# Substitutions in a nanobody against nucleoid-associated protein DCK95_05025

The target was nucleoid-associated protein DCK95_05025 from Anaerolineae: MARGQKGLMDSENLMGQMREMQEHLKVAQKELEKEEISADVRGGAIKITFTGAQECKSVEIDPELLKTLDAAALEGLMMDVINKGLDRVRKHTMKKLGPISGMGR

The starting nanobody, numbered sequentially, was: QVQLQESGGGLVQAGDSLRLSCAASGRDIIILQMGWFRQAPGKEREFVAGIIWSDGITHYADFVKGRFTISRDNVKNTVYLQMNSLKPEDTAVYYCAAIIVQPIGGRLILSLYWGQGTQVTVSS

Folding the sequences together gives this model.
Amino acid sequence: MARGQKGLMDSENLMGQMREMQEHLKVAQKELEKEEISADVRGGAIKITFTGAQECKSVEIDPELLKTLDAAALEGLMMDVINKGLDRVRKHTMKKLGPISGMGR
Amino acid sequence: QVQLQESGGGLVQAGDSLRLSCAASGRDIIILQMGWFRQAPGKEREFVAGIIWSDGITHYADFVKGRFTISRDNVKNTVYLQMNSLKPEDTAVYYCAAIIVQPIGGRLILSLYWGQGTQVTVSS
Repeated sequence: MARGQKGLMDSENLMGQMREMQEHLKVAQKELEKEEISADVRGGAIKITFTGAQECKSVEIDPELLKTLDAAALEGLMMDVINKGLDRVRKHTMKKLGPISGMGR
Repeated sequence: QVQLQESGGGLVQAGDSLRLSCAASGRDIIILQMGWFRQAPGKEREFVAGIIWSDGITHYADFVKGRFTISRDNVKNTVYLQMNSLKPEDTAVYYCAAIIVQPIGGRLILSLYWGQGTQVTVSS
């Protein structure tokens, strides 16, 4: 008889279950903080790197590209690369967490 | 923002069946567990049934005694409670609960959410 099936979400055990889940999430969080996800535009001439926790680690811009851009063009390219990078981080995070919920199957 | 929407409550006769549903919605949610609690007037909220989202393992309060079945639909982010052989003692507001993770601002946030409740009334 598996007593481990008793009340995983019952009122007596709910907060304990949440604390256990929180501990597993701390491990996933630490892994995300160490991972690096990059995006680029213009064939790598502008590259941005985020951690899995959305901290920007670096921005690299080819100096030769800068010679050809005015501010408006650069602003557009930066918007594109930032949004591309954040979208990649989001997708990576959801993929990493999918096994926990069964949704990643 | 996460929302839980219950449905399926109503007024029935003793011995009847009802099926409750609860759909979770929100951006980038990962459901870890969902379940049902109930609260009769003048009583504390009590656990009814729960399901672990990843593997579908279920658990039930002792008073259920095989009369209720919890199940899930992973595609719809919806949990169900099939209630058979209803008794007047089952009269209560039934609340959906969910333990959900969301990545917010680069952090994984674990939260417990409650629905608004749906009334179940069983007349003798």

Every verdict on binding here came from a prediction, as did every structure, and nothing was measured.

## Arginine at 30

The first mutant put arginine in place of Ile30, a CDR1 residue that lay against target Met94, Leu97 and Ser101. It was expected to reduce affinity and was dropped. Arg30 hydrogen-bonded to target Gln54 in a shifted pose, suggesting that a charge suited the largely nonpolar patch poorly.

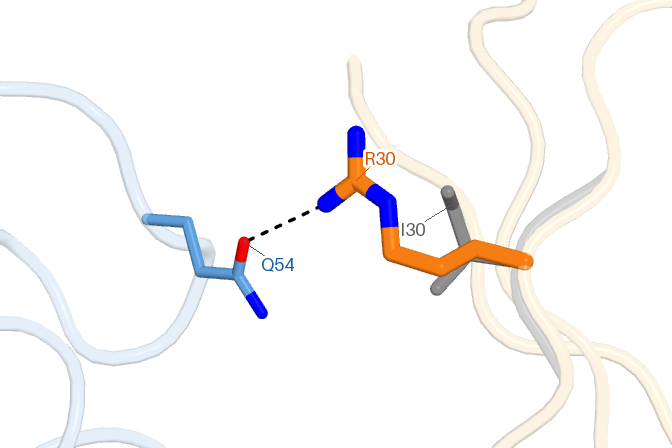
Arginine (orange) in place of Ile30 (gray) with target Gln54 (blue), the old binder overlaid on the new pose. These views use one predicted model apiece and draw its polar contacts as dashes; only those that persist from model to model count as bonds in the text.

## Phenylalanine at 57

Next came phenylalanine in place of Ile57, which made no lasting target contact from CDR2. Predicted to be beneficial, this mutant became the parent sequence. The ring rested against target Arg105, a pairing that may have helped offset the lost salt bridge between binder Asp28 and target Arg90.

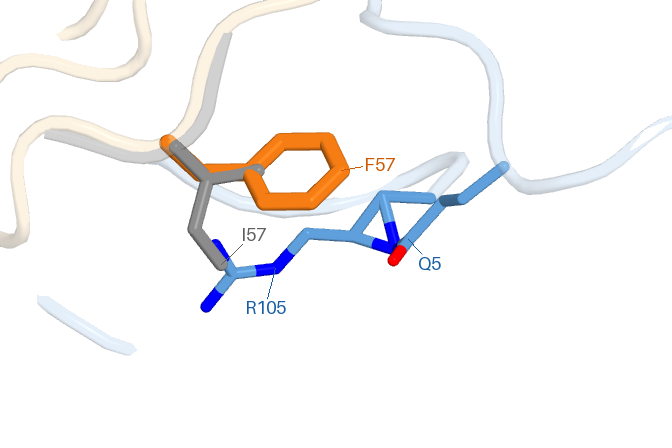
Phenylalanine in place of Ile57 with target Gln5 and Arg105, the old binder overlaid on the new pose.

## Phenylalanine at 30, valine at 52

Phenylalanine in place of Ile30 was paired with valine in place of Ile52 in CDR2. Ile30 had touched target Thr93, Met94 and Leu97, and Ile52 target Ser101, Gly102 and Arg105. The pair was expected to enhance affinity and was carried forward. Phe30 also reached target Arg90, while Val52 let go of Arg105. Broader coverage of the helix may have helped, though neither substitution was tested alone.

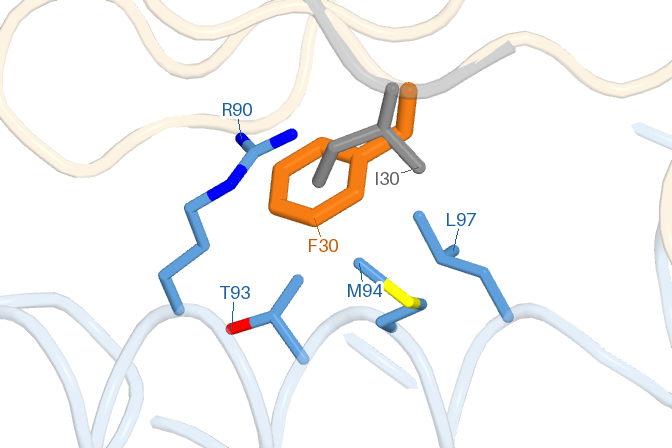
Phenylalanine in place of Ile30, with target Arg90, Thr93, Met94 and Leu97.

## Glutamate at 29, tryptophan at 59

This mutant had glutamate in place of Ile29, whose backbone hydrogen-bonded to target Arg90, and tryptophan in place of His59, which touched target Leu8. The predicted effect was neutral, so the parent sequence stayed. Glu29 kept the backbone bond. Trp59 met target Met1, Leu8 and Met9, but the added contacts brought no evident gain.

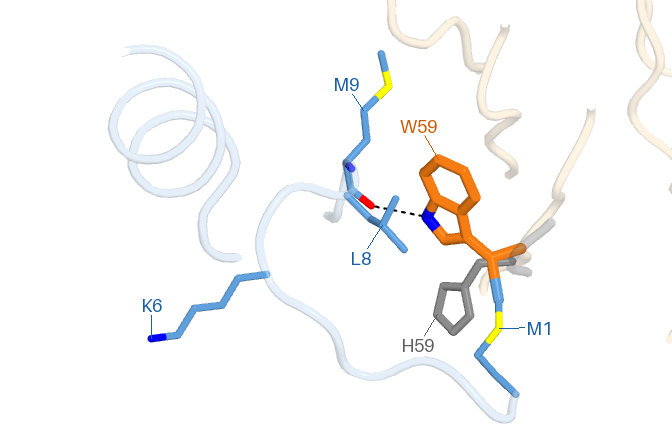
Tryptophan in place of His59, with target Met1, Lys6, Leu8 and Met9.

## Phenylalanine at 99

In CDR3, phenylalanine went in place of Ile99, which sat among target Met9, Met18 and Met21. Affinity was expected to stay about the same, and the substitution was not kept. The ring additionally reached target Leu14 and Gln17, but isoleucine apparently covered the methionines well enough.

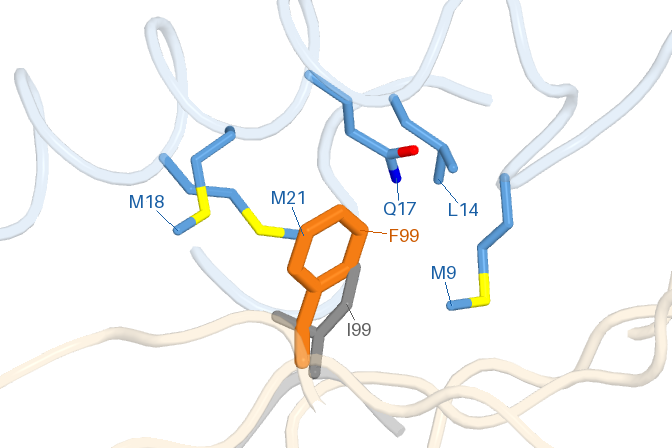
Phenylalanine in place of Ile99, with target Met9, Leu14, Gln17, Met18 and Met21.

## Glutamine at 59, histidine at 99, asparagine at 101

Glutamine in place of His59, beside target Leu8, joined histidine in place of Ile99, among the target methionines, and asparagine in place of Val101, against target Leu25 and Leu97. The set was predicted to be strongly deleterious. The nanobody adopted a different pose, with His99 away from its former partners. Polar groups at two hydrophobic positions were a plausible cause.

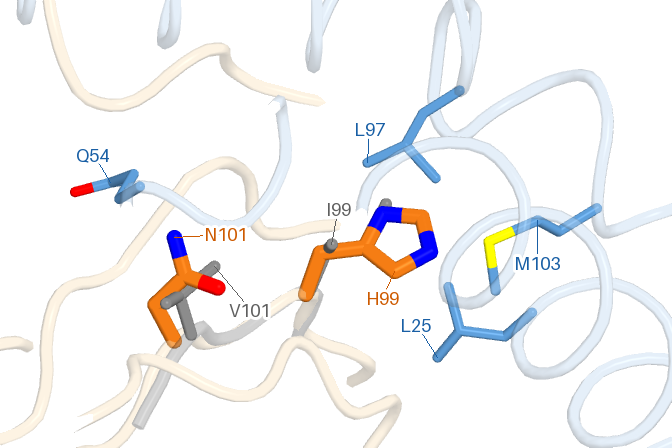
Histidine in place of Ile99 and asparagine in place of Val101, with target Leu25, Gln54, Leu97 and Met103, the old binder overlaid on the new pose.

## Aspartate at 32, tyrosine at 57, glutamine at 107

The binder received aspartate in place of Leu32, which touched target Leu97 and Ser101, tyrosine in place of Phe57, on target Arg105, and glutamine in place of Arg107, which grazed target Gln29. Together they were expected to reduce affinity greatly. Tyr57 and Gln107 kept similar contacts, while Asp32 traded its packing for a hydrogen bond to the backbone of target Gly102. That made the new charge the likeliest culprit.

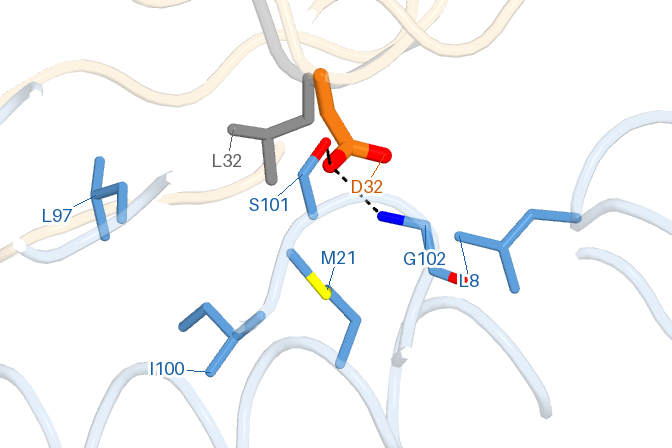
Aspartate in place of binder Leu32, with target Leu8, Met21, Leu97, Ile100, Ser101 and Gly102.

## Methionine at 30, arginine at 55

Methionine went in place of Phe30, which spanned the target helix from Arg90 to Leu97, and arginine in place of Asp55, which formed a salt bridge with target Arg105. This mutant was predicted to be highly deleterious. Met30 lost target Arg90 and Thr93, and reversing the charge at 55 removed the bridge. Either loss could have mattered.

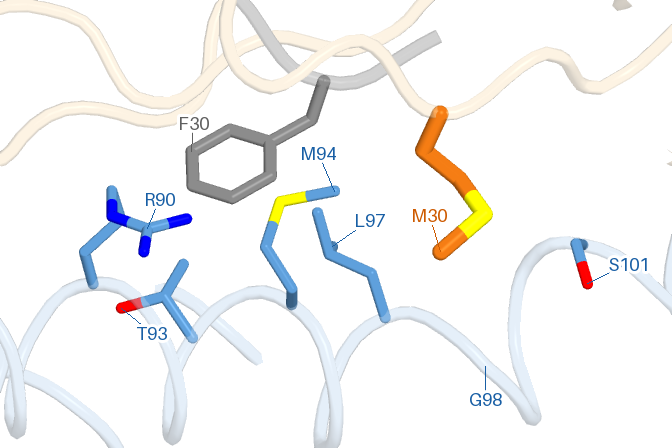
Methionine in place of Phe30, with target Arg90, Thr93, Met94, Leu97 and Ser101.

## Isoleucine at 57 and 101, leucine at 103

Here isoleucine went in place of both Phe57 and Val101, and leucine in place of Pro103. Their target partners had been Arg105, Leu25 with Leu97, and Gln54, respectively. A large drop in affinity was predicted. Ile101 kept its partners, the other two only brushed theirs, and binder Phe30 lost target Arg90 and Thr93. Extra bulk at 101 may have displaced CDR1, compounding the loss of the ring at 57.

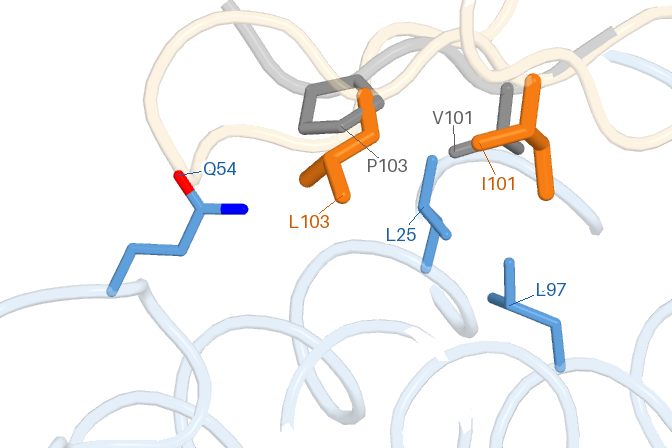
Isoleucine in place of Val101 and leucine in place of Pro103, with target Leu25, Gln54 and Leu97.

## Glutamine at 29, valine at 30, aspartate at 32

CDR1 took glutamine in place of Ile29, valine in place of Phe30 and aspartate in place of Leu32. The old residues had lined the target from Arg90 to Ser101. The combination was expected to reduce affinity sharply. No reliable pose emerged, so the loss of hydrophobic packing remained only a guess at the cause.

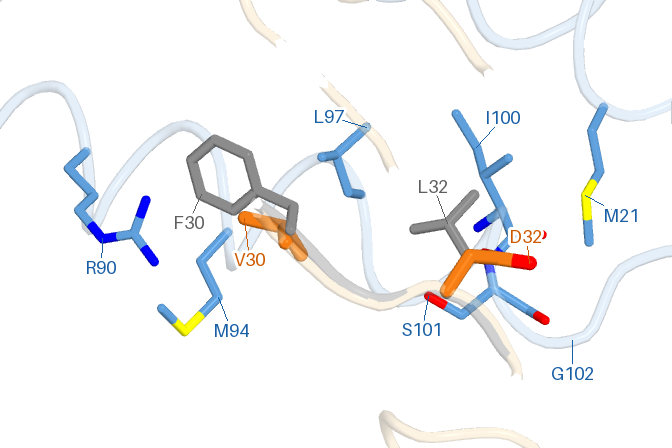
Valine in place of Phe30 and aspartate in place of Leu32, overlaid on the earlier pose with target Met21, Arg90, Met94, Leu97 and Ser101.

## Arginine at 33, isoleucine at 52 and 57

Arginine in place of Gln33 came with isoleucine in place of both Val52 and Phe57. Gln33 had contacted target Gln17, Met21 and Ser101, Val52 target Ser101 and Gly102, and Phe57 target Arg105. The result was predicted to be deleterious. Arg33 and Ile52 kept the old contacts and added to them, whereas Ile57 held none steadily, pointing to position 57 as the probable cost.

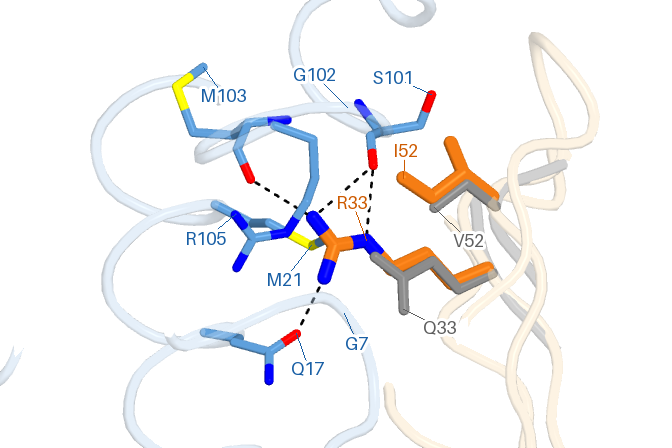
Arginine in place of Gln33 and isoleucine in place of Val52, with target Gln17, Met21, Ser101, Met103 and Arg105.

## Glutamine at 57, isoleucine at 59, arginine at 99

This mutant put glutamine in place of Phe57, isoleucine in place of His59 and arginine in place of Ile99. These had touched target Arg105, Leu8 and the methionine cluster, respectively. Affinity was expected to fall. Arg99 hydrogen-bonded to target Gln17 and the Leu8 backbone but left Met9, and Gln57 found no steady partner. The new bonds probably did not repay the lost packing.

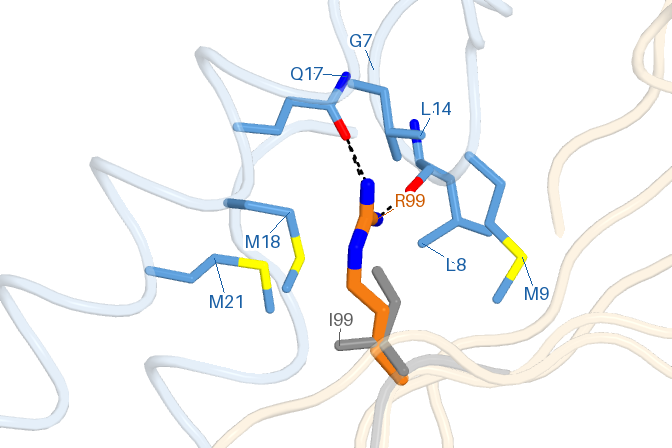
Arginine in place of Ile99, with target Leu8, Met9, Gln17, Met18 and Met21.

## Serine at 57, leucine at 103, tyrosine at 108

Serine went in place of Phe57, on target Arg105, leucine in place of Pro103, on target Gln54, and tyrosine in place of Leu108, which met target Leu25 and Gln29. The trio was expected to enhance affinity and entered the parent sequence.

Tyr108 kept the old contacts, added target Leu32, Ala53 and Thr93, and hydrogen-bonded to target Thr93 and the Gly52 backbone. Ser57 hydrogen-bonded to Arg105, and Leu103 stayed against Gln54. A ring with a polar tip seemed well suited to the mixed surface around 108, although no mutant isolated its contribution.

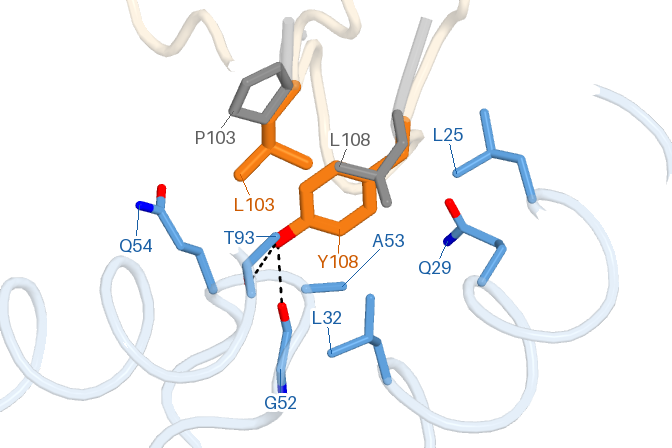
Tyrosine in place of Leu108 and leucine in place of Pro103, with target Leu25, Gln29, Leu32, Gly52, Ala53, Gln54 and Thr93.

## Phenylalanine at 99, revisited

The new parent sequence also received phenylalanine in place of Ile99, which still lay among the three target methionines. Again it was predicted to be neutral and was left out. The ring added target Leu14 and Gln17 as before, suggesting that the site had spare room but little need to fill it.

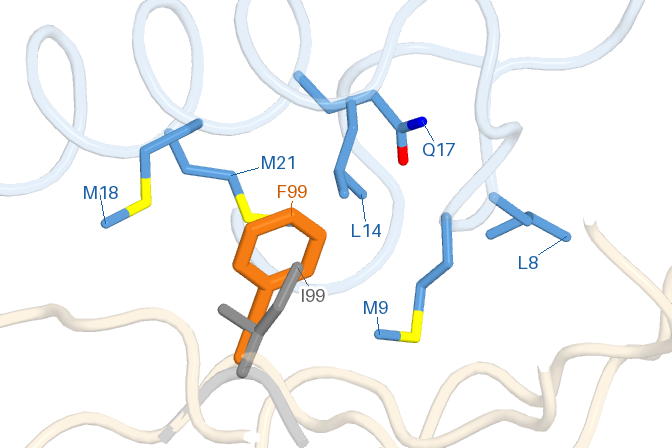
Phenylalanine in place of Ile99, with target Leu8, Met9, Leu14, Gln17, Met18 and Met21.

## Leucine at 101

Leucine was tried alone in place of Val101, which touched target Leu97. It was predicted to be severely deleterious. The nanobody could not be placed reliably, leaving no contacts to explain why. Since leucine adds just one carbon and moves the branch point, a tight limit on size or shape seemed likely.

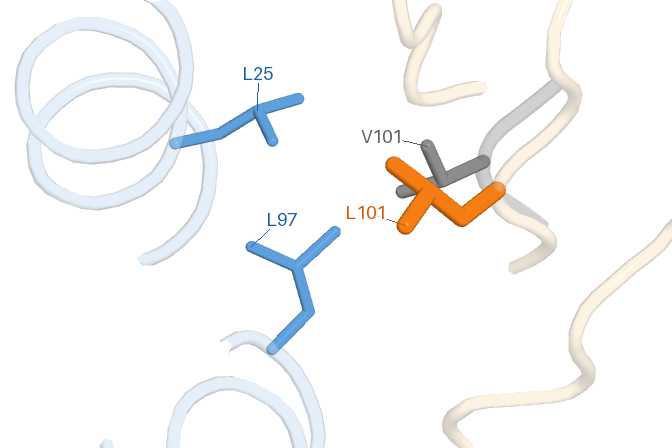
Leucine in place of Val101, with target Leu25 and Leu97.

## Leucine at 30, threonine at 57, glycine at 111

Leucine in place of Phe30, on the target helix, accompanied threonine in place of Ser57, bonded to target Arg105, and glycine in place of Ser111, which skimmed target Met18. These were expected to reduce affinity substantially. Leu30 retained only target Leu97, and Thr57 lost the hydrogen bond. Reduced coverage of the helix was a likely contributor.

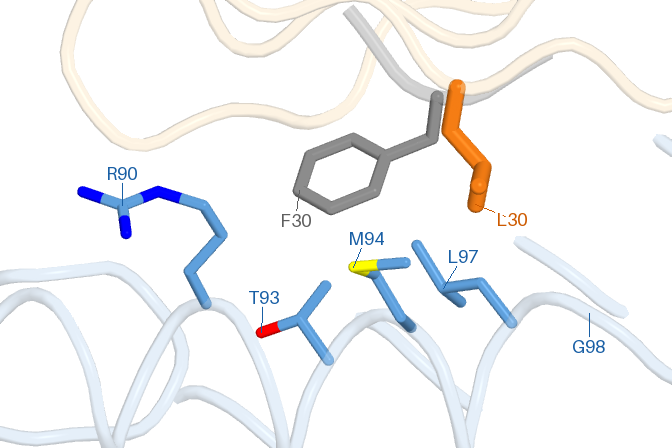
Leucine in place of Phe30, with target Arg90, Thr93, Met94, Leu97 and Gly98.

## Glutamate at 35, arginine at 54, glycine at 110

Glutamate went in place of Gly35, which grazed target Met9, arginine in place of Ser54, on target Gly98, and glycine in place of Leu110, on target Met18 and Met21. The mutant was predicted to be deleterious. Arg54 kept its contacts and Glu35 gained a salt bridge to target Arg105, but removing leucine from the methionines may have cost more.

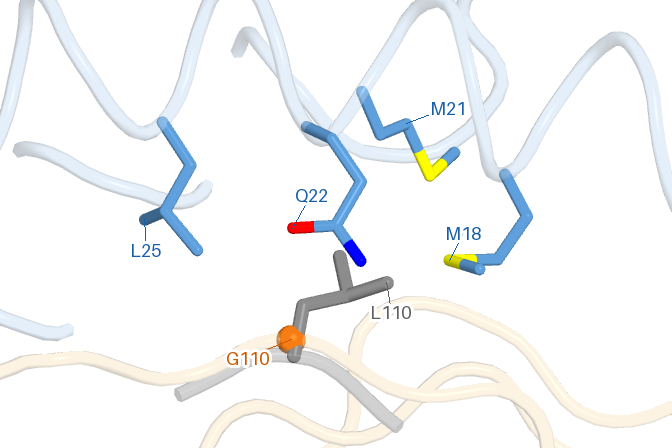
Glycine in place of Leu110, with target Met18, Met21, Gln22 and Leu25.

## Tyrosine at 33, phenylalanine at 106

Tyrosine in place of Gln33, which contacted target Leu8, Met21 and Ser101, was paired with phenylalanine in place of Gly106, whose backbone bonded to target Gln29. Predicted affinity fell steeply. The pose shifted, with Tyr33 on target Leu14 and Phe106 reaching target Ala53 and Gln54, while binder Phe30 lost part of its hold. Either large ring could have forced the move.

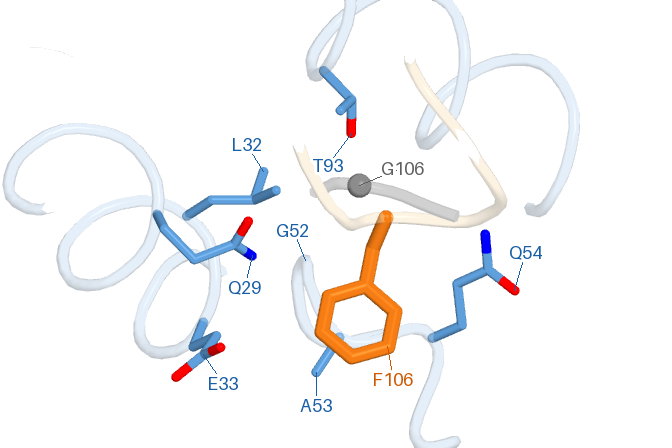
Phenylalanine in place of Gly106 with target Gln29, Ala53 and Gln54, the old binder overlaid on the new pose.

## What this target wants from a binder

The best design overall was: QVQLQESGGGLVQAGDSLRLSCAASGRDIFILQMGWFRQAPGKEREFVAGIVWSDGSTHYADFVKGRFTISRDNVKNTVYLQMNSLKPEDTAVYYCAAIIVQLIGGRYILSLYWGQGTQVTVSS

It carried phenylalanine in place of Ile30, valine in place of Ile52, serine in place of Ile57, leucine in place of Pro103 and tyrosine in place of Leu108. Its interface was modelled with confidence, and it was expected to bind far better than the starting nanobody.

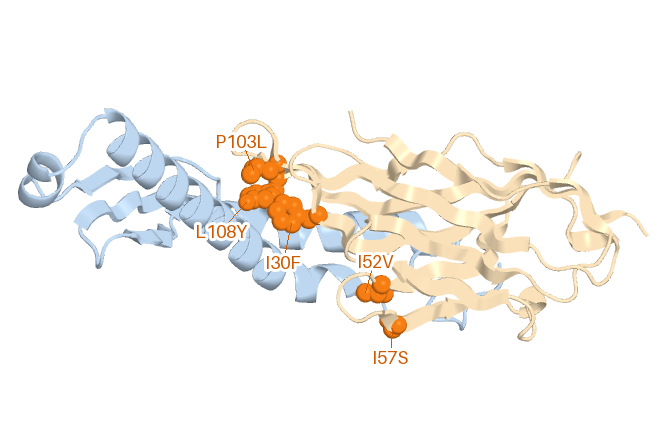
The final complex, with the target pale blue, the binder pale orange and the substituted side chains as orange spheres.

The predictions favored hydrophobic coverage of the target's helices. Binder Phe30, Leu32 and Val101 gathered around target Leu97, binder Ile99 and Leu110 covered target Met18 and Met21, and binder Tyr108 combined packing with hydrogen bonds. Aromatic rings at 30 and 108 appeared in the best design, though each arrived with other substitutions. Position 99 accepted isoleucine or phenylalanine, whereas 101 did best as valine.

They also favored partners for target Arg105: aspartate at binder position 55, and either a ring or a hydrogen-bonding serine at 57. They disfavored arginine at 30 and leucine at 101, each tested alone. Combined mutants also argued against other replacements for Phe30, polar or charged residues at 32, 99 and 101, glycine at 110, and large rings at 33 and 106 together.